Engineer: The target is a ketosteroid isomerase-related protein from Actinomycetes: MRDDVGMHPNEELIHRFYAALNDQDAETMGACYSDAATFTDPAFGRLTAAEVRGMWSMLLGRARDLRADVSGVRADDDTGAAHWDAHYLFGAHRVHNSIDASFRFRDGLIVEHEDVFDWPRWAGQALGLAGRLLGRTSYLHEKARSTARQQLDAYLASH

The starting nanobody is: QVQLQESGGGLVQPGGSLRLSCAASGSLFDGDILGWYRQDPGKGRELVALIVGDGTTLYAGSVKGRFTISRDNAKNTVYLEMSSLKPEDTAVYYCNALRFVDILDLKEFWGQGTQVTVSS

Predicted starting complex, target first:
């Protein structure tokens, strides 16, 4: 199952996932998930497999200058982790989001995926001076989450 | 397209008061984040006050207790009531609106600014 460099198949899966992100290949990203998978992050909250596949399709179709720099990839039969730095434009603002990803696997597919990042730091980059004041408020977090949910629901309904 | 126009600036003595108005030519949405910023000559722009969709207001520490931001949805207008003015409040004051367009996009609308001068 392993190649000559000793990489675990689930490590290869994580590398494939982020390579697909950088190739804007949402179909390959989606295929990395089990149909039973869940995804969680600060912006979207908790998503089902169908929802996270749709999320990546939506984000890759709308993103400008999106780049993932992945590092620290590790996995065994059950769990995995990676660090990635997302670079993209949000409106007119350049964002560098530092993200820690964790995974659980079943039968060579992702069944749980959690992304964690510093929400106030993101807000300060994305919204400028207003974000530096608003980033610690529940208002902004709730507004961003509801916007993300609404956009995803609309996307899924039309695709 | 939203265009913002500030008014109400001028010369005032220390301890005085002014009311700035910002009229929008297009509709402001309830969810827009509205704000006042100011800029001294040769310095960067700083945030003064924000009012957000649920009516919550936030202020820079230097103006808290002296300035009040409000909005009048019927008139499509944002206000900044300034009291106990100090020479260090001298700046060009800009009105701003931020609008979430989608998950990855934000529109920013800026006025042209109005001068406030506090001089003894």
């Amino acid at each position: 199952m392993r190649d000559d460099v000793g990489m675990h198949p689930n490590e290869e899966l994580i590398h494939r996932f982020y390579a697909a992100l950088n190739d804007q290949d949402a179909e390959t990203m989606g295929a990395c998930y089990s149909d039973a998978a869940t995804f969680t992050d600060p912006a979207f909250g908790r998503l089902t497999a169908a929802e996270v596949r749709g999320m990546w399709s939506m984000l890759l179709g709308r993103a400008r200058d999106l780049r993932a720099d992945v590092s620290g990839v590790r996995a065994d039969d059950d769990t995995g982790a990676a660090h990635w730095d997302a670079h993209y434009l949000f409106g007119a603002h350049r964002v560098h989001n530092s993200i820690d990803a964790s995974f659980r696997f079943r039968d060579g597919l992702i069944v749980e995926h959690e992304d964690v990042f510093d929400w106030p730091r993101w807000a300060g980059q994305a919204l400028g001076l207003a974000g530096r004041l608003l980033g610690r408020t529940s208002y902004l977090h709730e507004k961003a989450r509801s916007t993300a949910r609404q956009q995803l629901d609309a996307y899924l309904a039309s695709h | 397209q939203v265009q913002l126009q500030e008014s109400g600036g001028g010369l005032v003595q220390p301890g005085g008061s002014l009311r700035l108005s910002c009229a929008a030519s297009g509709s402001l949405f309830d969810g827009d984040i509205l704000g006042w910023y100011r800029q001294d000559p040769g310095k960067g722009r700083e945030l003064v006050a924000l009012i957000v969709g649920d009516g919550t207001t936030l202020y820079a520490g230097s103006v808290k207790g002296r300035f009040t931001i409000s909005r009048d949805n019927a008139k499509n207008t944002v206000y900044l009531e300034m009291s106990s003015l100090k020479p260090e409040d001298t700046a060009v004051y800009y009105c701003n609106a931020l609008r979430f367009v989608d998950i990855l996009d934000l529109k920013e609308f800026w006025g042209q600014g109005t001068q406030v001068t506090v001089s003894s």

Analyst: All structures and binding effects here are computed from modelled interfaces, not measured.

Engineer: Numbering sequentially along each chain, what happens with the binder mutations glycine 31 to serine in CDR1, leucine 58 to proline in CDR2 and leucine 98 to isoleucine in CDR3?

Analyst: The predicted effect is neutral, so the start remains the baseline. Pro58 keeps target Leu133 but loses Leu134. Binder Asp32 gains a salt bridge to target Lys143, perhaps offsetting losses elsewhere.

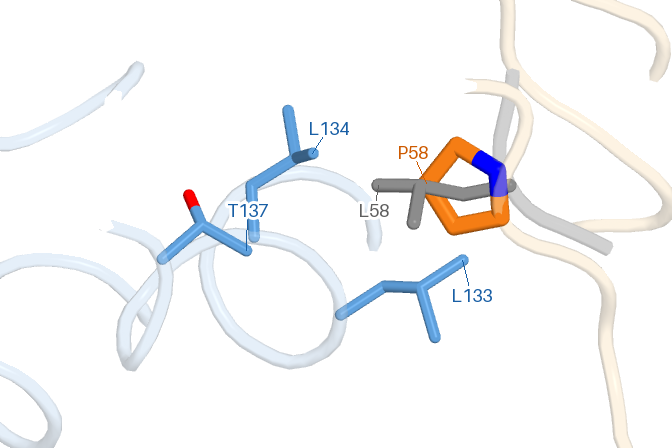
Leucine 58 to proline near Leu133 and Leu134, with the old side chain gray, the new orange and target residues blue. Each close-up shows one of several predicted models, with close polar atoms joined by dashes; the discussion ignores those that don't recur across predictions.

Engineer: And phenylalanine 100 to tryptophan with aspartate 105 to valine, both in CDR3?

Analyst: The predicted effect is strongly negative. Trp100 retains target Leu140 and Lys143 but loses Phe90 and Leu127, and the binder shifts. The larger ring may fit poorly.

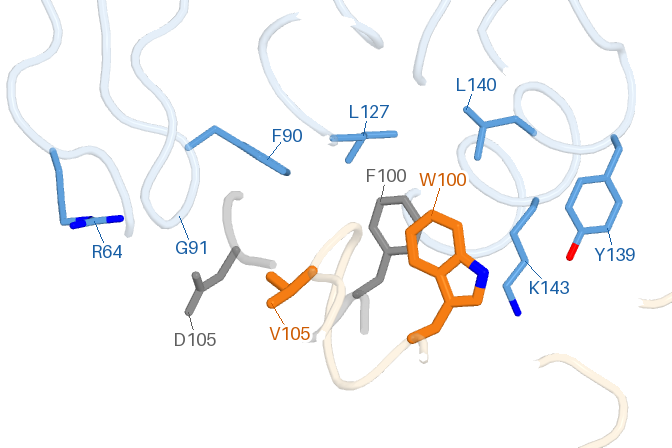
Phenylalanine 100 to tryptophan and aspartate 105 to valine, near target Phe90 and Leu127.

Engineer: What about isoleucine 103 to serine and leucine 104 to lysine in CDR3?

Analyst: A large negative effect is predicted, with no reliable placement. The original side chains cover target Phe44, Leu59 and Tyr88, a hydrophobic patch that probably disfavors polar replacements.

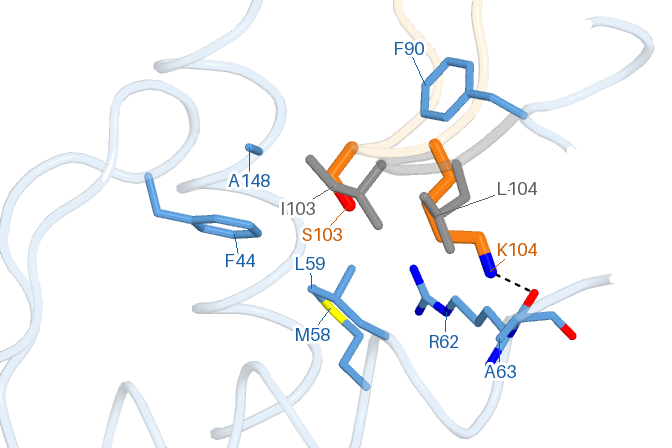
Isoleucine 103 to serine and leucine 104 to lysine, near target Phe44 and Leu59.

Engineer: Glycine 53 to isoleucine in CDR2, with leucine 104 to tryptophan and aspartate 105 to asparagine?

Analyst: The prediction is sharply negative, and the binding geometry uncertain. In the baseline, Gly53 and Leu104 make backbone hydrogen bonds to target Tyr139 and Gly91 respectively, which added bulk might disrupt.

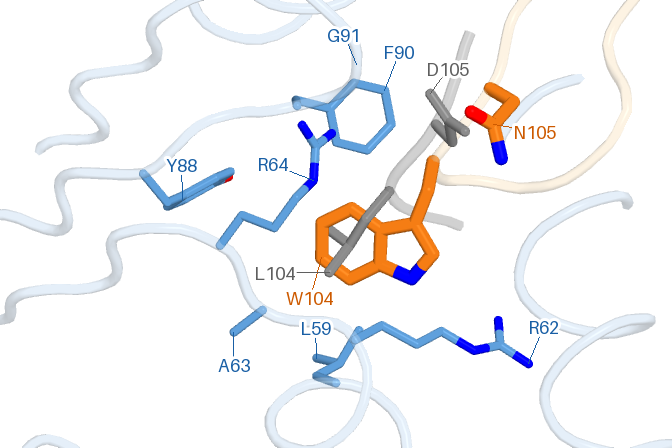
Leucine 104 to tryptophan and aspartate 105 to asparagine, near target Tyr88 and Gly91.

Engineer: How about valine 52 to leucine and aspartate 54 to asparagine in CDR2, plus isoleucine 103 to proline?

Analyst: The predicted effect is positive, and all three enter the baseline. Pro103 keeps target Phe44, Leu59 and Ala148 and adds Met58 and Gln151, while the CDR2 positions keep their partners. Proline's nonpolar ring may steady the loop, though no mutation can be credited alone.

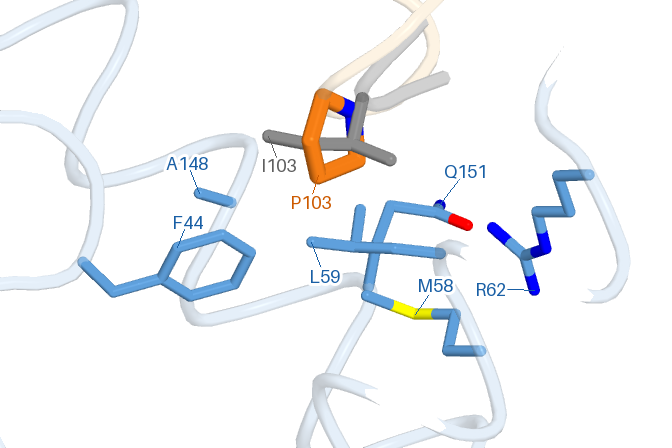
Isoleucine 103 to proline, near target Phe44, Met58 and Gln151.

Engineer: From there, leucine 52 to isoleucine, with aspartate 102 to serine and leucine 104 to isoleucine in CDR3?

Analyst: This candidate's predicted effect is strongly negative, with no dependable structure. Serine cannot replace Asp102's salt bridge to target Arg62, and isoleucine's branching near the backbone may not suit the leucine sites.

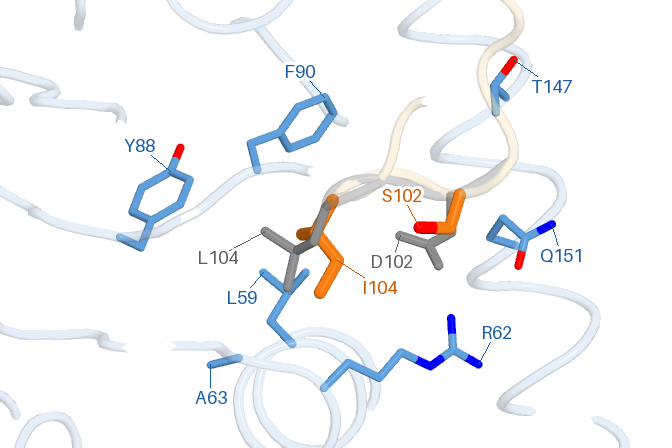
Aspartate 102 to serine and leucine 104 to isoleucine, near target Leu59 and Arg62.

Engineer: Glycine 31 to aspartate, leucine 52 to phenylalanine and, in CDR3, leucine 106 to tryptophan?

Analyst: The predicted effect is very negative. Asp31 gains a salt bridge to target Lys143, and Trp106 reaches target Leu140 and Ala144. However, binder Leu47 and Leu50 lose packing against target Leu129, Ala130 and Leu133, which may outweigh those gains.

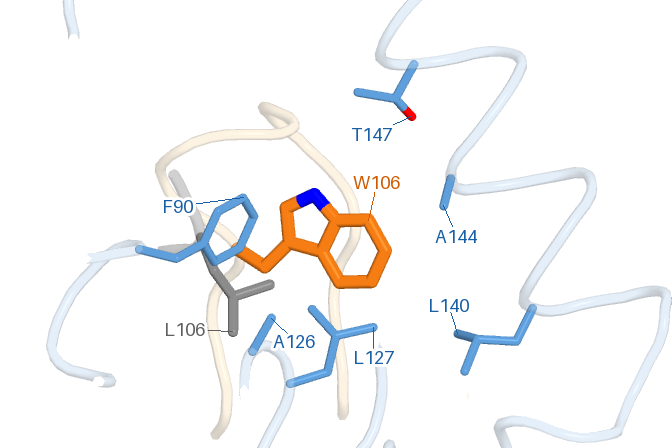
Leucine 106 to tryptophan, near target Phe90, Leu140 and Ala144.

Engineer: What of leucine 52 to tyrosine with phenylalanine 100 to methionine?

Analyst: The prediction is heavily negative. Leu52 lies against target Leu134 and Tyr139, and Phe100 against target Phe90, Leu127 and Leu140. The new shapes may fit less well, but the model is too uncertain to show how.

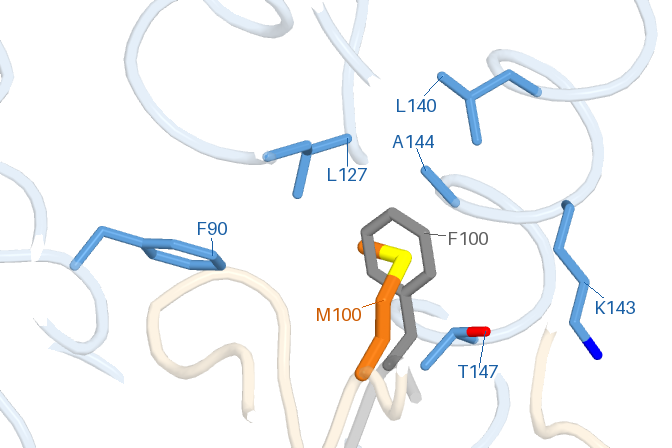
Phenylalanine 100 to methionine, near target Phe90, Leu127 and Leu140.

Engineer: Leucine 50 to methionine in CDR2, with aspartate 105 to threonine?

Analyst: A large negative effect is predicted. Leu50 spans target Ala130, Leu133 and Leu134, whereas Met50 keeps only Leu134 and the binder moves. Thr105 also loses aspartate's faint contacts, so the cause is not isolated.

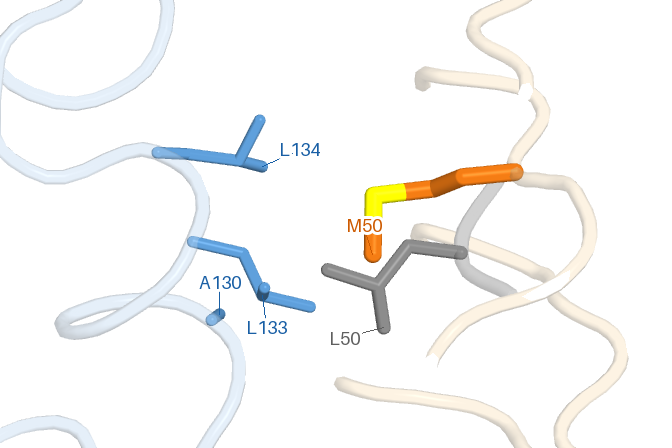
Leucine 50 to methionine, near target Ala130, Leu133 and Leu134.

Engineer: And leucine 50 to isoleucine, asparagine 54 to aspartate and proline 103 to glutamate?

Analyst: The predicted effect is strongly negative. In a shifted complex, Ile50 only grazes target Leu133 and Leu134. Glu103 leaves the target's Phe44 patch, plausibly because burying a charge there is costly.

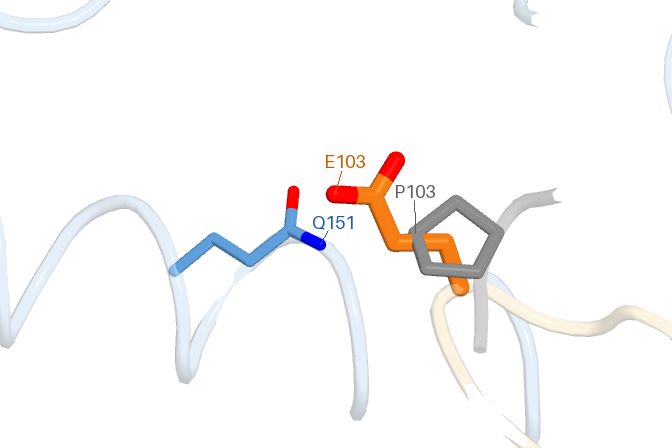
Proline 103 to glutamate near target Gln151, with the old binder overlaid on the new pose.

Engineer: Leucine 58 to lysine with leucine 106 to proline?

Analyst: That prediction is sharply negative. Lys58 loses target Leu133, Pro106 trades target Phe90 for Ala130, and the binder repositions. Its framework residues Tyr37 and Leu47 come away from target Leu129.

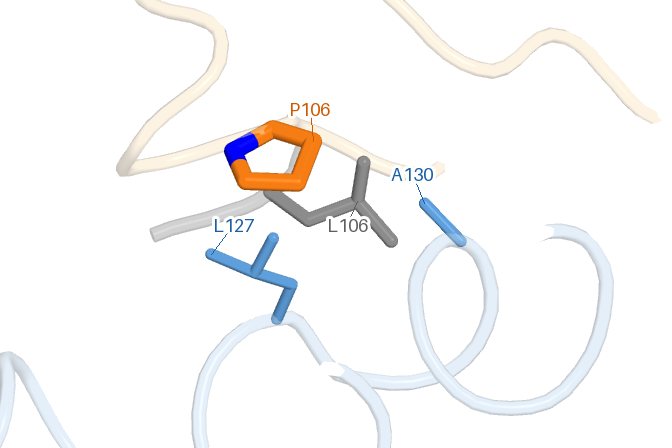
Leucine 106 to proline near target Leu127 and Ala130, with the old binder overlaid on the new pose.

Engineer: What about phenylalanine 100 to methionine, aspartate 102 to tyrosine and aspartate 105 to histidine?

Analyst: Together they have a large negative predicted effect. Met100 loses target Phe90, Leu140 and Lys143. Tyr102 still touches target Arg62 but lacks the charge for a salt bridge.

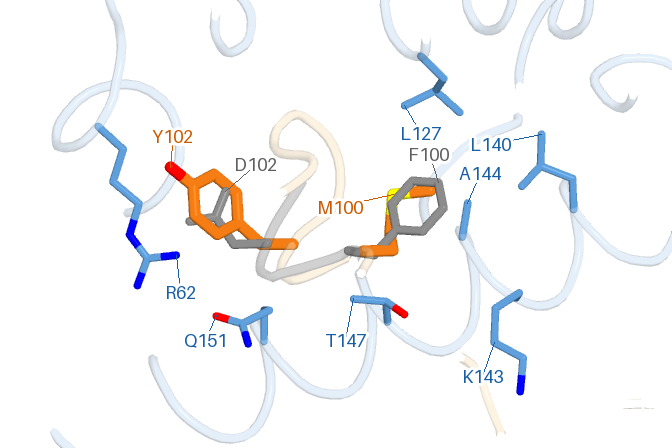
Phenylalanine 100 to methionine and aspartate 102 to tyrosine, near target Arg62 and Leu140.

Engineer: Leucine 58 to asparagine, with valine 101 to leucine in CDR3?

Analyst: The predicted effect is very negative, and no trustworthy arrangement emerges. Short, polar asparagine may cover target Leu133 poorly. Val101 bonds to target Gln151 through its backbone, so that contact explains no side-chain preference.

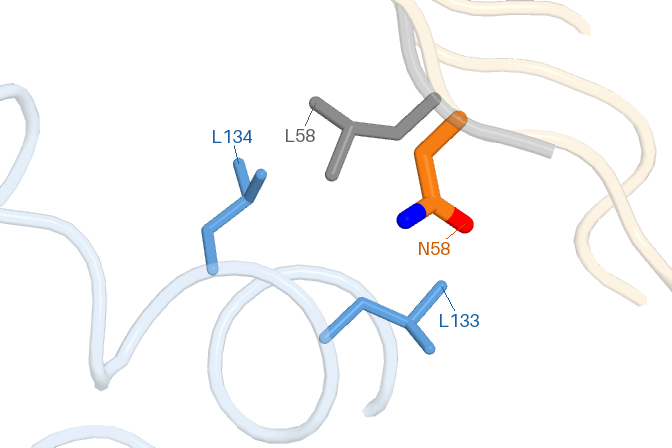
Leucine 58 to asparagine, near target Leu133 and Leu134.

Engineer: Valine 101 to serine with proline 103 to isoleucine?

Analyst: A strongly negative effect is predicted. Ser101 loses the hydrogen bond to target Gln151, and Ile103 misses target Phe44 and Leu59. Isoleucine reaches both in the starting design, so its fit seems to depend on context.

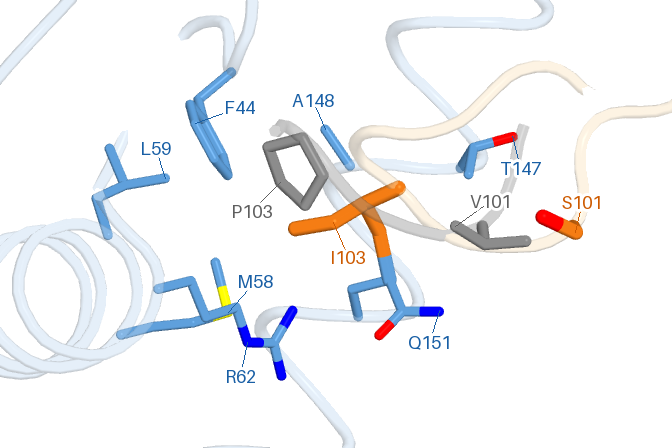
Valine 101 to serine and proline 103 to isoleucine, near target Phe44 and Gln151.

Engineer: And proline 103 to isoleucine with leucine 106 to glutamate?

Analyst: The prediction is heavily negative. Ile103 again misses target Phe44 and Leu59. Glu106 exchanges packing against target Phe90 and Leu127 for hydrogen bonds to the backbone of Leu129 and Ala130, apparently too little compensation.

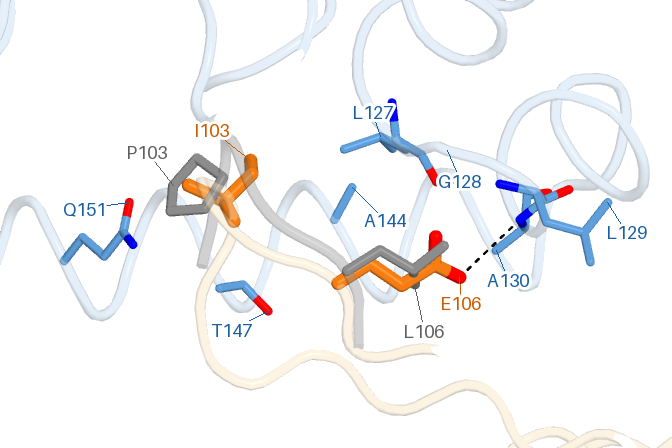
Proline 103 to isoleucine and leucine 106 to glutamate near target Leu129 and Gln151, with the old binder overlaid on the new pose.

Engineer: What does leucine 58 to arginine do?

Analyst: Its predicted effect is positive, and it joins the baseline. Leucine touches only target Leu133, while arginine lies along Leu133 and Leu134 and hydrogen-bonds to the Leu133 backbone. Its long stem and polar tip probably both help.

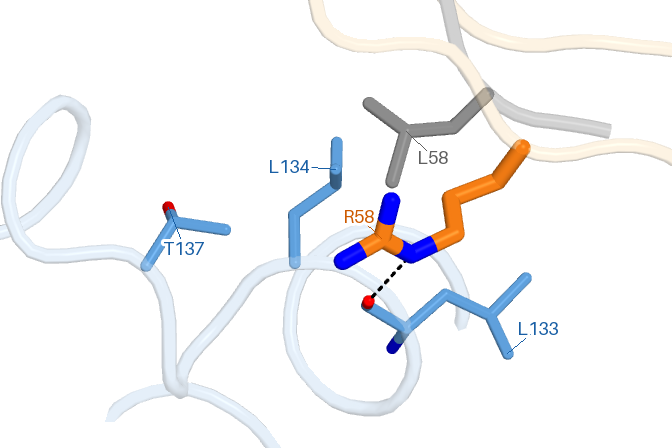
Leucine 58 to arginine, near target Leu133 and Leu134.

Engineer: Leucine 52 to phenylalanine, arginine 58 to serine and leucine 104 to tryptophan?

Analyst: This candidate has a large negative predicted effect and cannot be placed reliably. Serine is probably too short for arginine's contacts, and the aromatic rings may crowd target Tyr139 and Tyr88.

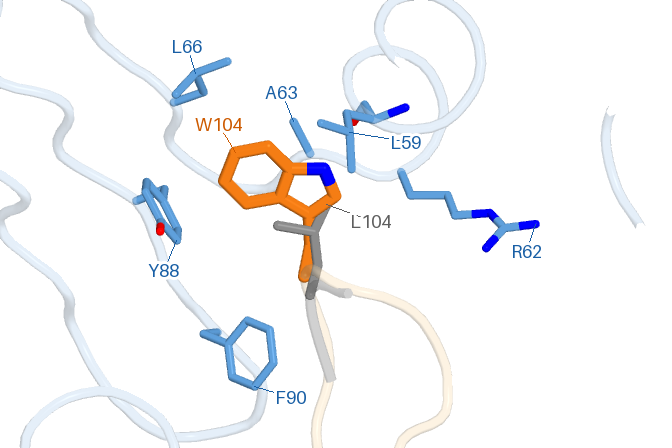
Leucine 104 to tryptophan, near target Leu59 and Tyr88.

Engineer: Phenylalanine 100 to isoleucine with leucine 106 to glycine?

Analyst: The predicted effect is positive, and both are kept. Ile100 retains target Phe90, Leu127 and Ala144, trading Leu140 and Thr147 for Trp122. Gly106 gives up leucine's packing but may let the loop resettle, and binder Asp30 gains a salt bridge to target Lys143. Neither mutation's contribution is isolated.

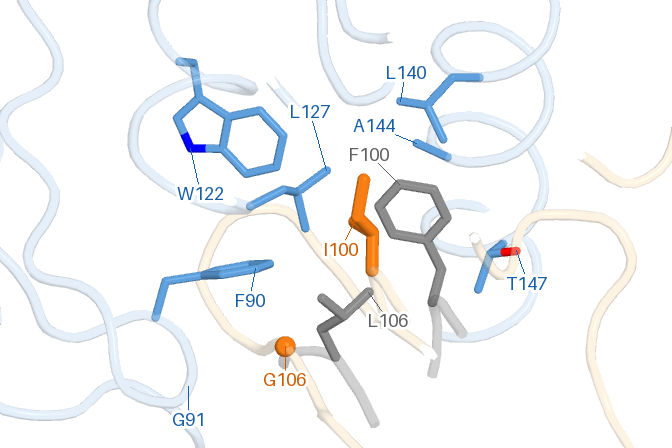
Phenylalanine 100 to isoleucine and leucine 106 to glycine, near target Phe90, Trp122 and Leu127.

Engineer: Which candidate is best overall?

Analyst: The one carrying Leu52, Asn54, Arg58, Ile100, Pro103 and Gly106. Its interface is confidently modelled, and the predicted effect relative to the start is strongly positive: QVQLQESGGGLVQPGGSLRLSCAASGSLFDGDILGWYRQDPGKGRELVALILGNGTTRYAGSVKGRFTISRDNAKNTVYLEMSSLKPEDTAVYYCNALRIVDPLDGKEFWGQGTQVTVSS

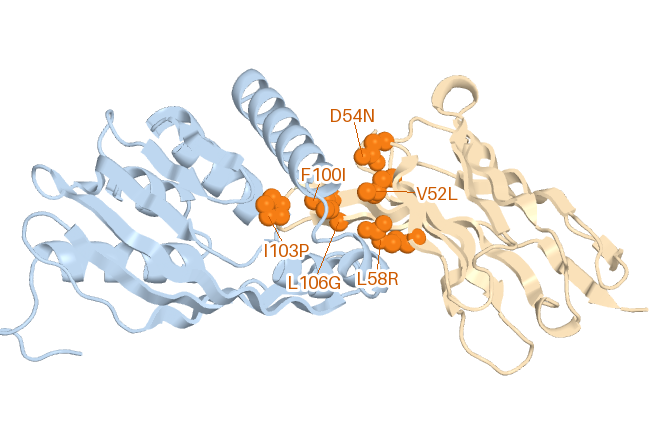
The final complex, with the target pale blue, the binder pale orange and side chains that differ from the start as orange spheres.

Engineer: What does this target want from a binder?

Analyst: The predictions favor hydrophobic coverage by both CDR2 and CDR3. Binder Leu47, Leu50 and Leu52 cover the helical surface formed by target Leu129, Leu133, Leu134 and Tyr139, while binder Arg58 adds packing and a hydrogen bond. In CDR3, they favor nonpolar Ile100 against target Phe90 and Trp122, paired with a small Gly106, and Pro103 and Leu104 against target Phe44, Leu59 and Tyr88. Binder aspartates 30 and 102 complement target Lys143 and Arg62.

They disfavor candidates with aromatics at binder position 52, tryptophan at 100, 104 or 106, polar side chains at 103 or 104, or replacements for Leu50 or Asp102. Those mutations all come in combinations, so each warning is an inference.